Designing an antibody Fv against a DUF1799 domain-containing protein

The target is a DUF1799 domain-containing protein from Rhodanobacteraceae.

Target sequence: MPALRAYDTCETQWRVGAGGAVGLDYTACIATLTLYLPRWNKELPTADLTVPELLDDLRTIEQAMLTGMAEKAEKERQQRESEGHE

Starting Fv, with its heavy chain (HC) and light chain (LC) each numbered sequentially: VH: QVQLVQSGAEVKKPGASVKVSCKASGYTSTGDFVNWVRQAPGQGLEWMGWIFPPDGMINYAQKVQGRVTMTADTSTSTAYMDLRSLRSDDTAVYYCARAEAPPGGKPTTVMYVWGQGTTVTVSS VL: DIVMTQTPLSLSVTPGQPASISCKSSQSLLDSNGPTRLYWYLQKPGQPPQLLIYEVSNRASGVPDRFSGSGSGTDFTLKISRVEAEDVGIYYCMQRLFLLYTFGQGTKVEIK

This is the structural model for those sequences.
Amino acid sequence: MPALRAYDTCETQWRVGAGGAVGLDYTACIATLTLYLPRWNKELPTADLTVPELLDDLRTIEQAMLTGMAEKAEKERQQRESEGHE
Amino acid sequence: QVQLVQSGAEVKKPGASVKVSCKASGYTSTGDFVNWVRQAPGQGLEWMGWIFPPDGMINYAQKVQGRVTMTADTSTSTAYMDLRSLRSDDTAVYYCARAEAPPGGKPTTVMYVWGQGTTVTVSS
Amino acid sequence: DIVMTQTPLSLSVTPGQPASISCKSSQSLLDSNGPTRLYWYLQKPGQPPQLLIYEVSNRASGVPDRFSGSGSGTDFTLKISRVEAEDVGIYYCMQRLFLLYTFGQGTKVEIK
Repeated sequence: MPALRAYDTCETQWRVGAGGAVGLDYTACIATLTLYLPRWNKELPTADLTVPELLDDLRTIEQAMLTGMAEKAEKERQQRESEGHE
Repeated sequence: QVQLVQSGAEVKKPGASVKVSCKASGYTSTGDFVNWVRQAPGQGLEWMGWIFPPDGMINYAQKVQGRVTMTADTSTSTAYMDLRSLRSDDTAVYYCARAEAPPGGKPTTVMYVWGQGTTVTVSS
Repeated sequence: DIVMTQTPLSLSVTPGQPASISCKSSQSLLDSNGPTRLYWYLQKPGQPPQLLIYEVSNRASGVPDRFSGSGSGTDFTLKISRVEAEDVGIYYCMQRLFLLYTFGQGTKVEIK
């Protein structure tokens, strides 16, 4: 699962702003993926991975996680409001 | 805070299928991974796979690849694990467990909340 | 897949004495560009597993400081400085490199 290797390797590279996560640091992700790519192409049966392909996969995972984080924050907000309103 | 409540025990014959449900209550998140882990009687823990509900991304353990389907219904905060072509060695307690996606608090992307377990018995 | 091997598989301890559990991975867990993805779980009798230690050495919330983890690369250790009655159960190491999860066989800890 090349996409999951990319994600796990970049998992520490989240940018965080005042309102929470804003996205991955793609400069750091590109550097990291470029370093590991030759080894992964040797190890994986479907060789010929490229950095652009892995970044496309990573962007898809990033968007799903940002969506989930936003949904979690909204449910937490709703829970506080329902507990505080009488 | 978060509790995972699983469906009740199942008794099945070899060749049948079983579908176990795992519902989050209290604080819920479609942005967390849902893992499935089983434990045969007197044996250790065996990871079966996970689903990431926001996009339905899945990763199955090789041993169950081809026999398992993991799904989620985000509107009900419920995850499902469907295991087909049951064999007697599939007899186990099946757990669901949530792993918080980053950038959450620590620990991240590791199973931190577990369901109570669902006993599945496969006997002829 | 990465195989996790625990030793011993069973441990009988006098209350108040230390215990030590070894976990060895079949390949280095230093392959990620971040924290080492090595974890410890405790399964008390009749309960689901619970997280004790994350990323080698960090105690999870509510875990007493008599539990400590150490190691790097392929060799990891969980120590209990003074075993108490509530520490009885099965201890598992687990790795999750590349989001593929593998448990060790478990170490049963019981009181003499």

Every structure here is computed, and every binding outcome is inferred from those structures rather than measured.

1. Are HC Asp55→Leu in CDR-H2 and LC Phe98→Tyr in CDR-L3 tolerated together without loss of affinity? Result: Yes, and predicted affinity even improves. HC Asp55 meets only target Ala64, whereas leucine also reaches Thr60 and Ile61, a largely nonpolar stretch of helix. LC Tyr98 keeps the old contacts with target Arg5 and Asp8 and adds a hydrogen bond to Arg39. Either substitution could help, and both carry forward as the parent, the design to beat.

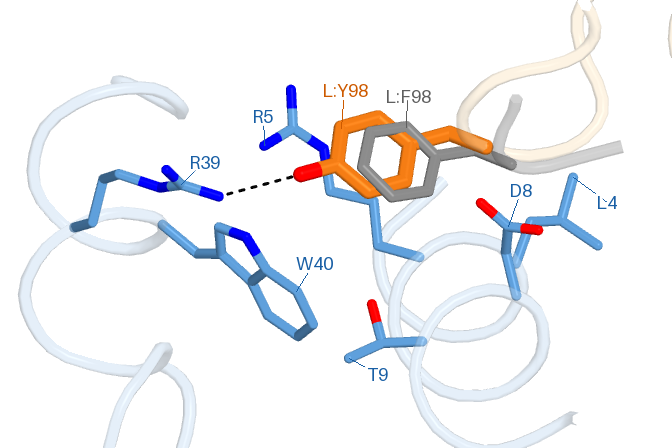
LC Phe98→Tyr near target Arg5, Asp8 and Arg39, with the old side chain gray, the new one orange and target residues blue. In every panel, a dashed line is a polar contact in that particular model; the discussion ignores those that don't recur across predictions.

2. In what direction, if any, would LC Pro35→Val in CDR-L1 move binding to the target? Result: Sharply downward, in the prediction. The proline rests against target Thr12. The valine candidate cannot be placed reliably on the target, so its contacts are unknown. Proline restricts the backbone and may hold this loop in a useful shape. The parent stays.

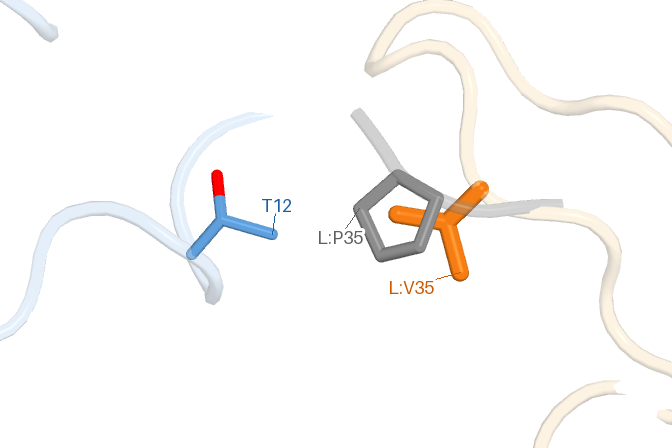
LC Pro35→Val, shown with target Thr12.

3. Would you expect LC Leu99→Gly in CDR-L3 to loosen this binder's hold? Result: Yes, the predicted hold loosens greatly. The leucine only grazes target Leu4, Tyr7 and Asp8, and glycine grazes Leu4 alone. Contacts shift elsewhere too, including the loss of a hydrogen bond from HC Thr109 to target Glu11. Leucine may support the surrounding loops in a way flexible glycine cannot, and it is retained.

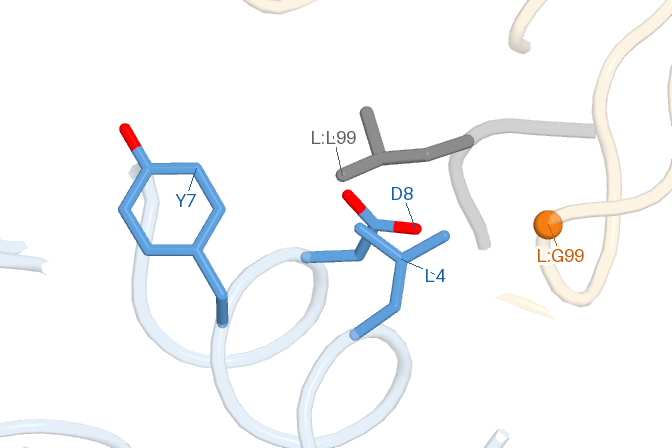
LC Leu99→Gly, with target Leu4, Tyr7 and Asp8.

4. Which direction does binding move with HC Glu100→Tyr in CDR-H3 and LC Tyr98→Arg? Result: Predicted binding moves far downward. In the parent, HC Glu100 brushes target Lys72, while LC Tyr98 lies against target Arg5 and Asp8 and hydrogen-bonds to Arg39. The candidate has no trustworthy pose. Placing a positive charge near two target arginines may be costly, as may removing a negative one near the lysine. Neither substitution is kept.

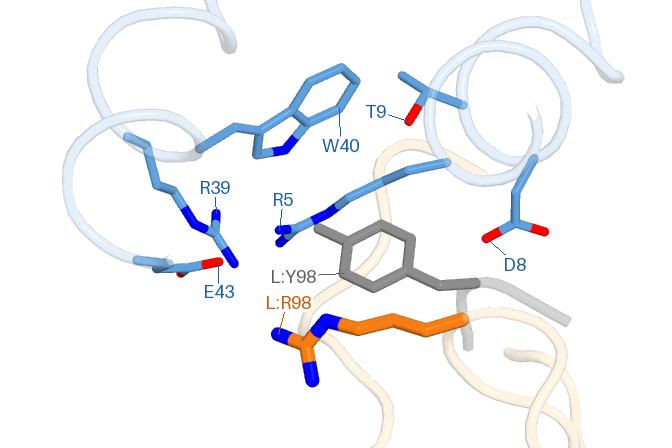
LC Tyr98→Arg, with target residues including Arg5, Asp8, Arg39 and Glu43.

5. Would HC Pro54→Phe in CDR-H2 be a step backward for this binder? Result: Yes, modelled binding becomes much worse. Phenylalanine keeps the contact with target Ala64 and adds Thr67, but HC Met57 leaves target Ile61, and LC Asn33 loses a hydrogen bond to the backbone of target Thr9. The large ring perhaps disturbs how the Fv sits on the helix. The parent is unchanged.

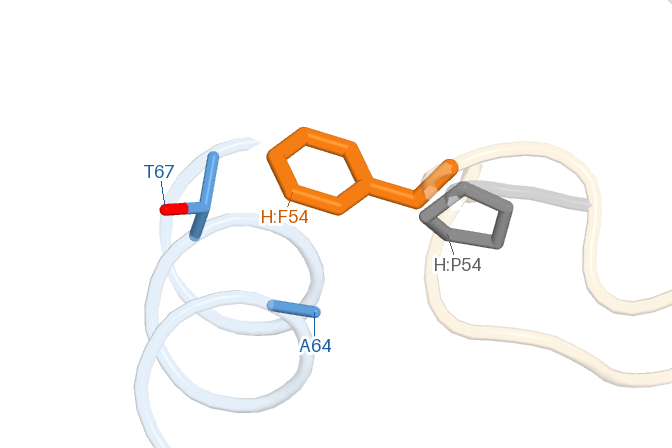
HC Pro54→Phe beside target Ala64 and Thr67.

6. Is LC Pro35→Tyr tolerated without loss of affinity? Result: No, predicted affinity falls steeply. As with valine, no dependable pose shows what replaces the proline's contact with target Thr12. Two quite different side chains fare poorly here, which suggests that proline's own geometry matters. It stays in the parent.

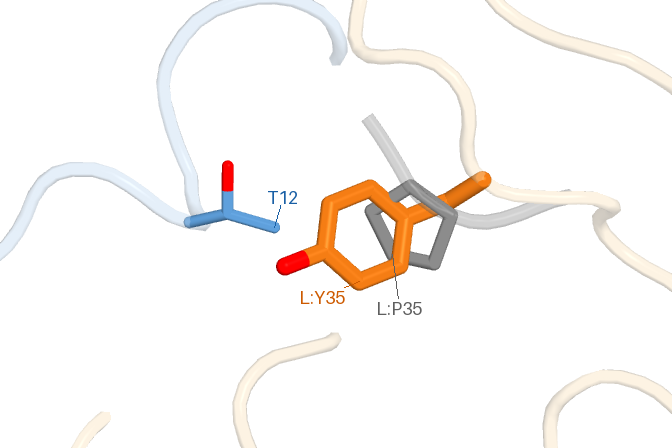
LC Pro35→Tyr, shown with target Thr12.

7. In what direction, if any, would LC Asp31→Leu in CDR-L1 move binding? Result: Upward, as modelled. The aspartate hydrogen-bonds to target Tyr36 but sits near target Asp8, another negative charge. Leucine packs against Tyr36 instead, so the gain plausibly comes from trading repulsion for nonpolar contact. Nearby, LC Asn33 gains a hydrogen bond to that tyrosine as LC Ser32 loses one, and LC Tyr98 now meets target Trp40. This candidate becomes the parent.

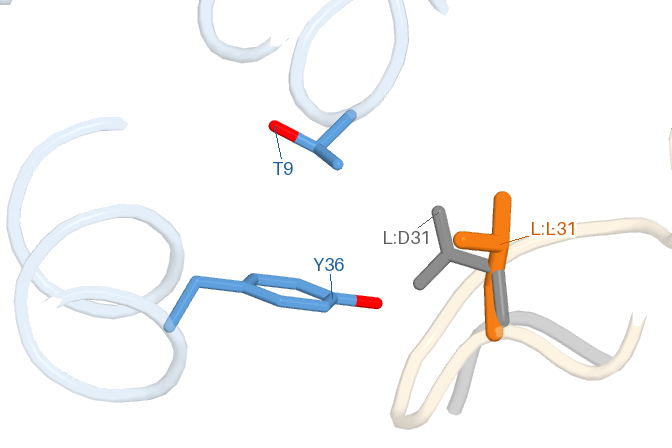
LC Asp31→Leu near target Thr9 and Tyr36.

8. Would you expect HC Phe52→Ser in CDR-H2, with LC Ser32→Asn in CDR-L1, to loosen the hold on the target? Result: Yes, the computed hold is far looser. HC Phe52 covers target Ala64 and Met65, whereas serine makes no lasting contact, and its CDR-H2 neighbors lose some packing too. LC Asn32 keeps the contact with target Leu35 and the backbone hydrogen bond to Tyr36. The missing aromatic ring is the likelier cause, though it is not tested alone. Both substitutions are dropped.

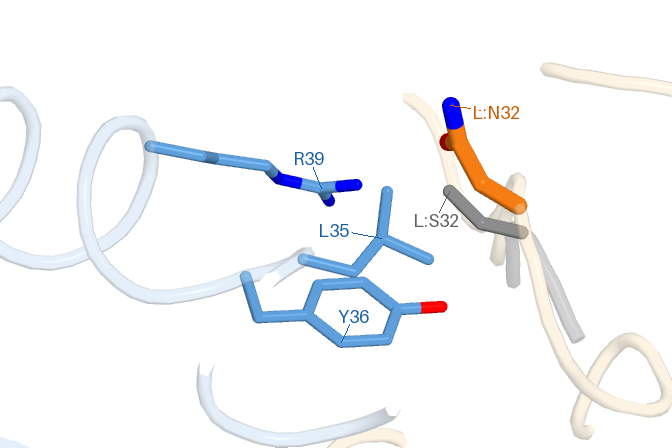
LC Ser32→Asn, with target Leu35, Tyr36 and Arg39.

9. Which direction does binding move with LC Leu99→Gly in the current parent? Result: Steeply downward again, by prediction. Leucine's packing against target Leu4 gives way to a hydrogen bond from the glycine backbone to target Asp8. Meanwhile, LC Leu31 and LC Ser32 each lose an interaction with target Tyr36. Similar outcomes in two parents strengthen the idea that the leucine supports the wider interface, and it remains.

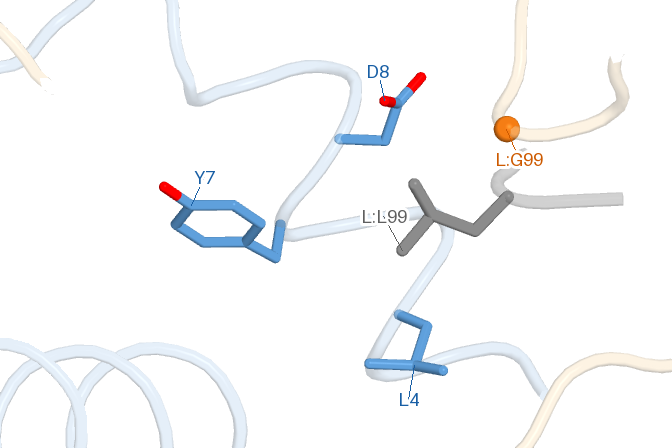
LC Leu99→Gly in this parent, with target Leu4, Tyr7 and Asp8.

10. Would HC Pro54→Leu with LC Ser32→Ala be a step backward? Result: Yes, predicted binding worsens. HC Leu54 touches target Ala64 just as proline does. LC Ala32 keeps its backbone hydrogen bond to target Tyr36 but no longer reaches Leu35, and several CDR-H3 contacts rearrange. Extra bulk at the first site or lost packing at the second could be responsible. The parent stands.

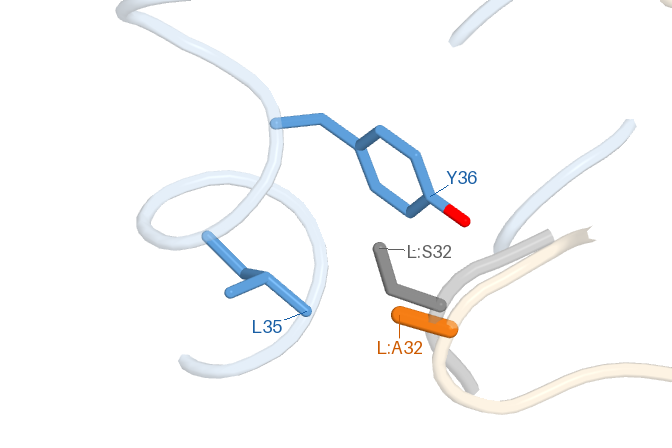
LC Ser32→Ala beside target Leu35 and Tyr36.

11. Are HC Lys106→Tyr in CDR-H3 and LC Tyr98→Phe tolerated without loss of affinity? Result: No, computed affinity drops. The lysine hydrogen-bonds to the backbone of target Thr12 and lies against Trp14 and Val16; its replacement touches target Glu11, Thr12 and Trp14 without that bond. LC Phe98 preserves the ring's packing but, lacking a hydroxyl, loses a hydrogen bond to target Trp40. Either missing bond may matter, and neither substitution carries forward.

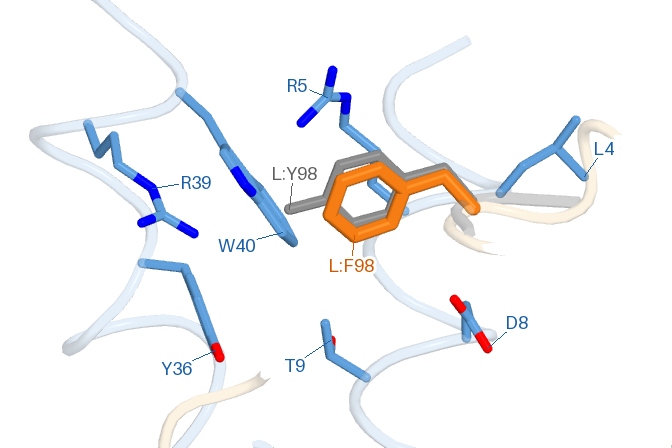
LC Tyr98→Phe, with target residues including Arg5, Asp8 and Trp40.

12. In what direction, if any, would LC Leu100→Ser in CDR-L3 move binding? Result: Predicted binding moves upward. Neither leucine nor serine is in steady contact with the target, so the contacts do not explain the gain. An indirect effect on the loop carrying LC Tyr98 and LC Leu99 is possible. The serine joins the parent.

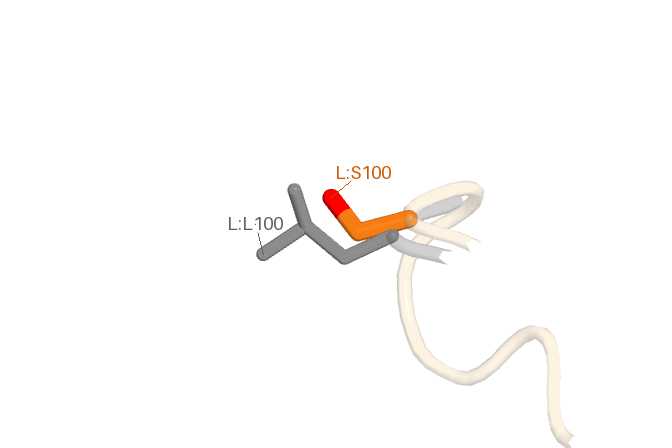
LC Leu100→Ser, with no target residue close enough to draw.

13. Would you expect HC Pro54→Ala with LC Ser32→Ile to loosen the binder's hold? Result: No, the pair is predicted to tighten it. HC Ala54 only skims target Ala64, where proline packs. LC Ile32 retains the contacts with target Leu35 and Tyr36, including the backbone hydrogen bond, and its nonpolar side chain may suit them better. HC Ser29, Met57 and Pro102 also gain contacts with target Gly68, Leu4 and Glu11, respectively. The credit cannot be divided, and both substitutions enter the parent.

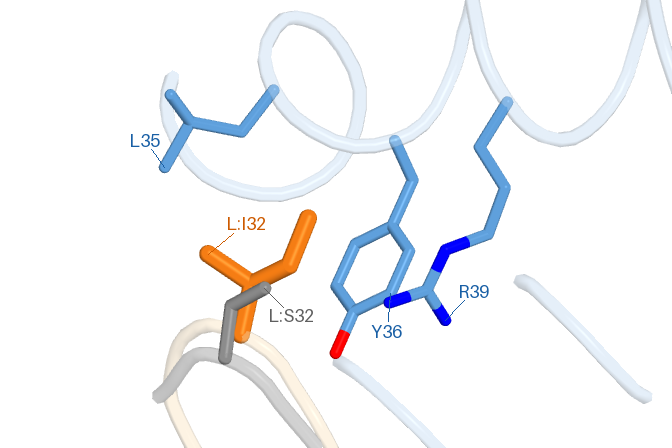
LC Ser32→Ile, with target Leu35, Tyr36 and Arg39.

14. Which direction does binding move with HC Gly104→Pro in CDR-H3? Result: Downward, in the model. Glycine lightly touches target Met69, while proline settles against target Val16. However, HC Pro102 and HC Pro103 both lose their packing on target Trp14. The loop may need glycine's backbone freedom to lay those prolines against the aromatic ring, and the parent keeps it.

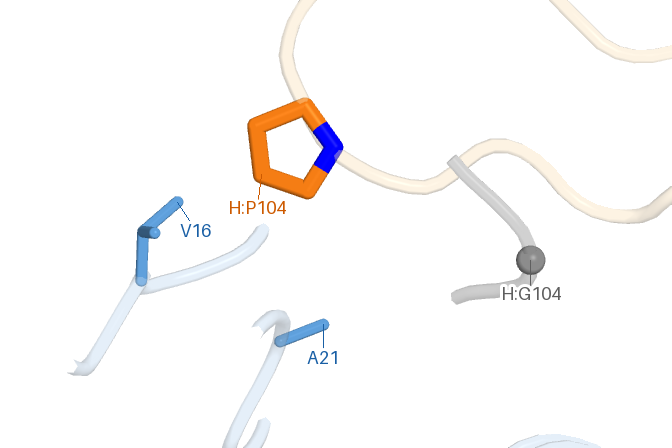
HC Gly104→Pro near target Val16 and Ala21, with the old binder laid onto the new pose.

15. Would HC Ser29→Ala in CDR-H1 be a step backward? Result: Yes, binding is predicted to weaken. Serine hydrogen-bonds to the backbone of target Gly68 and Met69. Alanine touches target Gly68 and Lys72 but has no hydroxyl to make those bonds, a likely reason for the decline. Hydrogen bonds from HC Thr108 and the HC Thr109 backbone to target Glu11 also disappear. The candidate is set aside.

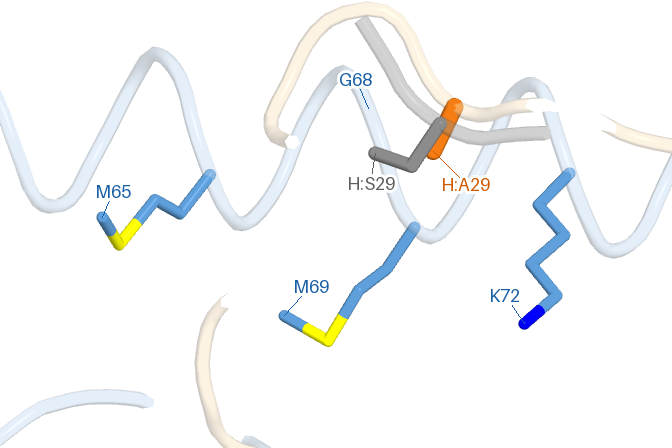
HC Ser29→Ala, with target Met65, Gly68, Met69 and Lys72.

16. Is LC Leu97→His in CDR-L3 tolerated without loss of affinity? Result: Yes, with predicted affinity about unchanged. Both side chains make only glancing contact with target Asp8. Elsewhere, HC Pro102 trades target Glu11 for Ala21, Met65 and Met69, while HC Thr108 and HC Thr109 lose some hydrogen bonding, changes that may offset each other. With no clear gain, the parent keeps leucine.

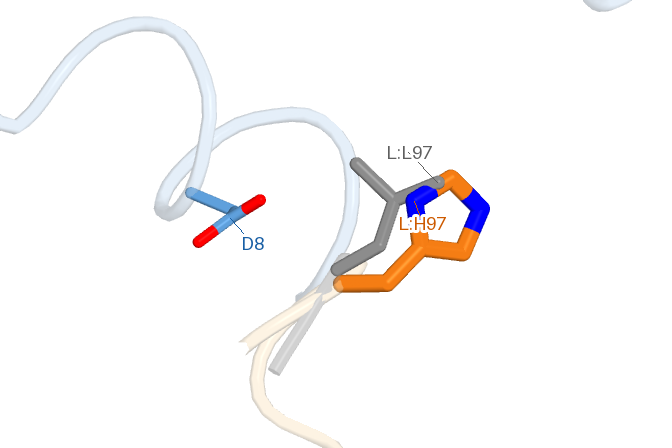
LC Leu97→His near target Asp8.

17. In what direction, if any, would HC Ser29→Tyr move binding? Result: Modelled binding moves downward. Like alanine, tyrosine rests on target Gly68 and Lys72 and forfeits serine's hydrogen bonds to the target backbone. Its hydroxyl probably sits too far out to replace them. HC Tyr27 also loses contact with target Gln79, and the substitution is not kept.

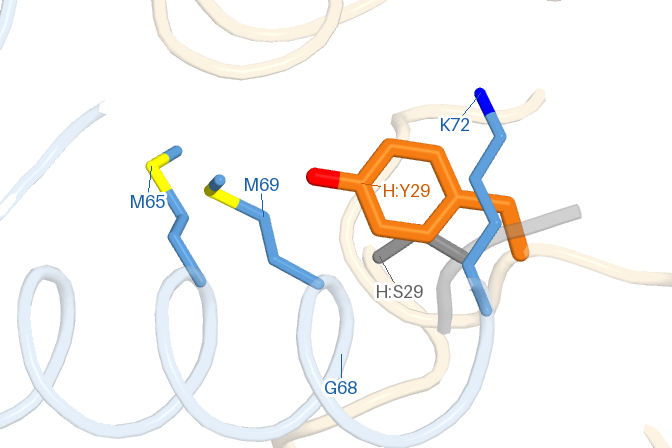
HC Ser29→Tyr, with target Met65, Gly68, Met69 and Lys72.

The best design overall is candidate 13, which carries HC Pro54→Ala and Asp55→Leu together with LC Asp31→Leu, Ser32→Ile, Phe98→Tyr and Leu100→Ser. It is predicted to bind far better than the starting Fv, and its interface is modelled with confidence.

Final Fv: VH: QVQLVQSGAEVKKPGASVKVSCKASGYTSTGDFVNWVRQAPGQGLEWMGWIFPALGMINYAQKVQGRVTMTADTSTSTAYMDLRSLRSDDTAVYYCARAEAPPGGKPTTVMYVWGQGTTVTVSS VL: DIVMTQTPLSLSVTPGQPASISCKSSQSLLLINGPTRLYWYLQKPGQPPQLLIYEVSNRASGVPDRFSGSGSGTDFTLKISRVEAEDVGIYYCMQRLYLSYTFGQGTKVEIK

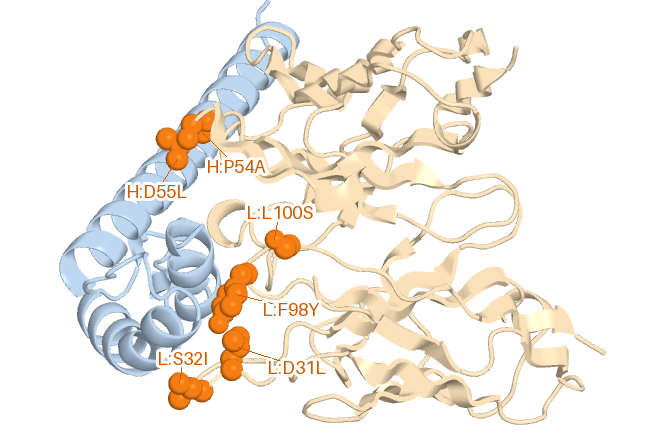
The final complex, with the target pale blue, the binder pale orange and the side chains that differ from the start as orange spheres.

Against this target, the predictions favor nonpolar side chains on two helical patches. HC Phe52, Leu55 and Met57 cover the surface formed by target Thr60, Ile61, Ala64 and Met65, with a compact residue at HC position 54. LC Leu31 and Ile32 cover the patch at target Leu35 and Tyr36. Of these choices, only LC Leu31 is shown to help on its own. Further packing comes from HC Pro102 and Pro103 on target Trp14, and from LC Tyr98, which offers target Trp40 both a ring and a hydrogen bond.

The models favor polar groups where they have specific partners. Target Asp8 and Glu11 form salt bridges with LC Arg37 and Arg96, and Glu11 also accepts hydrogen bonds from HC Thr108 and Thr109, although no candidate varies these binder positions. At HC position 29, serine's short reach suits the target backbone at Gly68 and Met69. Serine is also preferred to leucine at LC position 100, for no evident reason.

The predictions argue against a negative charge at LC position 31, a large ring at HC position 54, and the tested replacements of LC Pro35, LC Leu99 and HC Gly104, residues that touch the target only modestly but may shape their loops. Less certainly, since each comes paired with another substitution, they also disfavor arginine at LC position 98 and loss of the aromatic ring at HC position 52.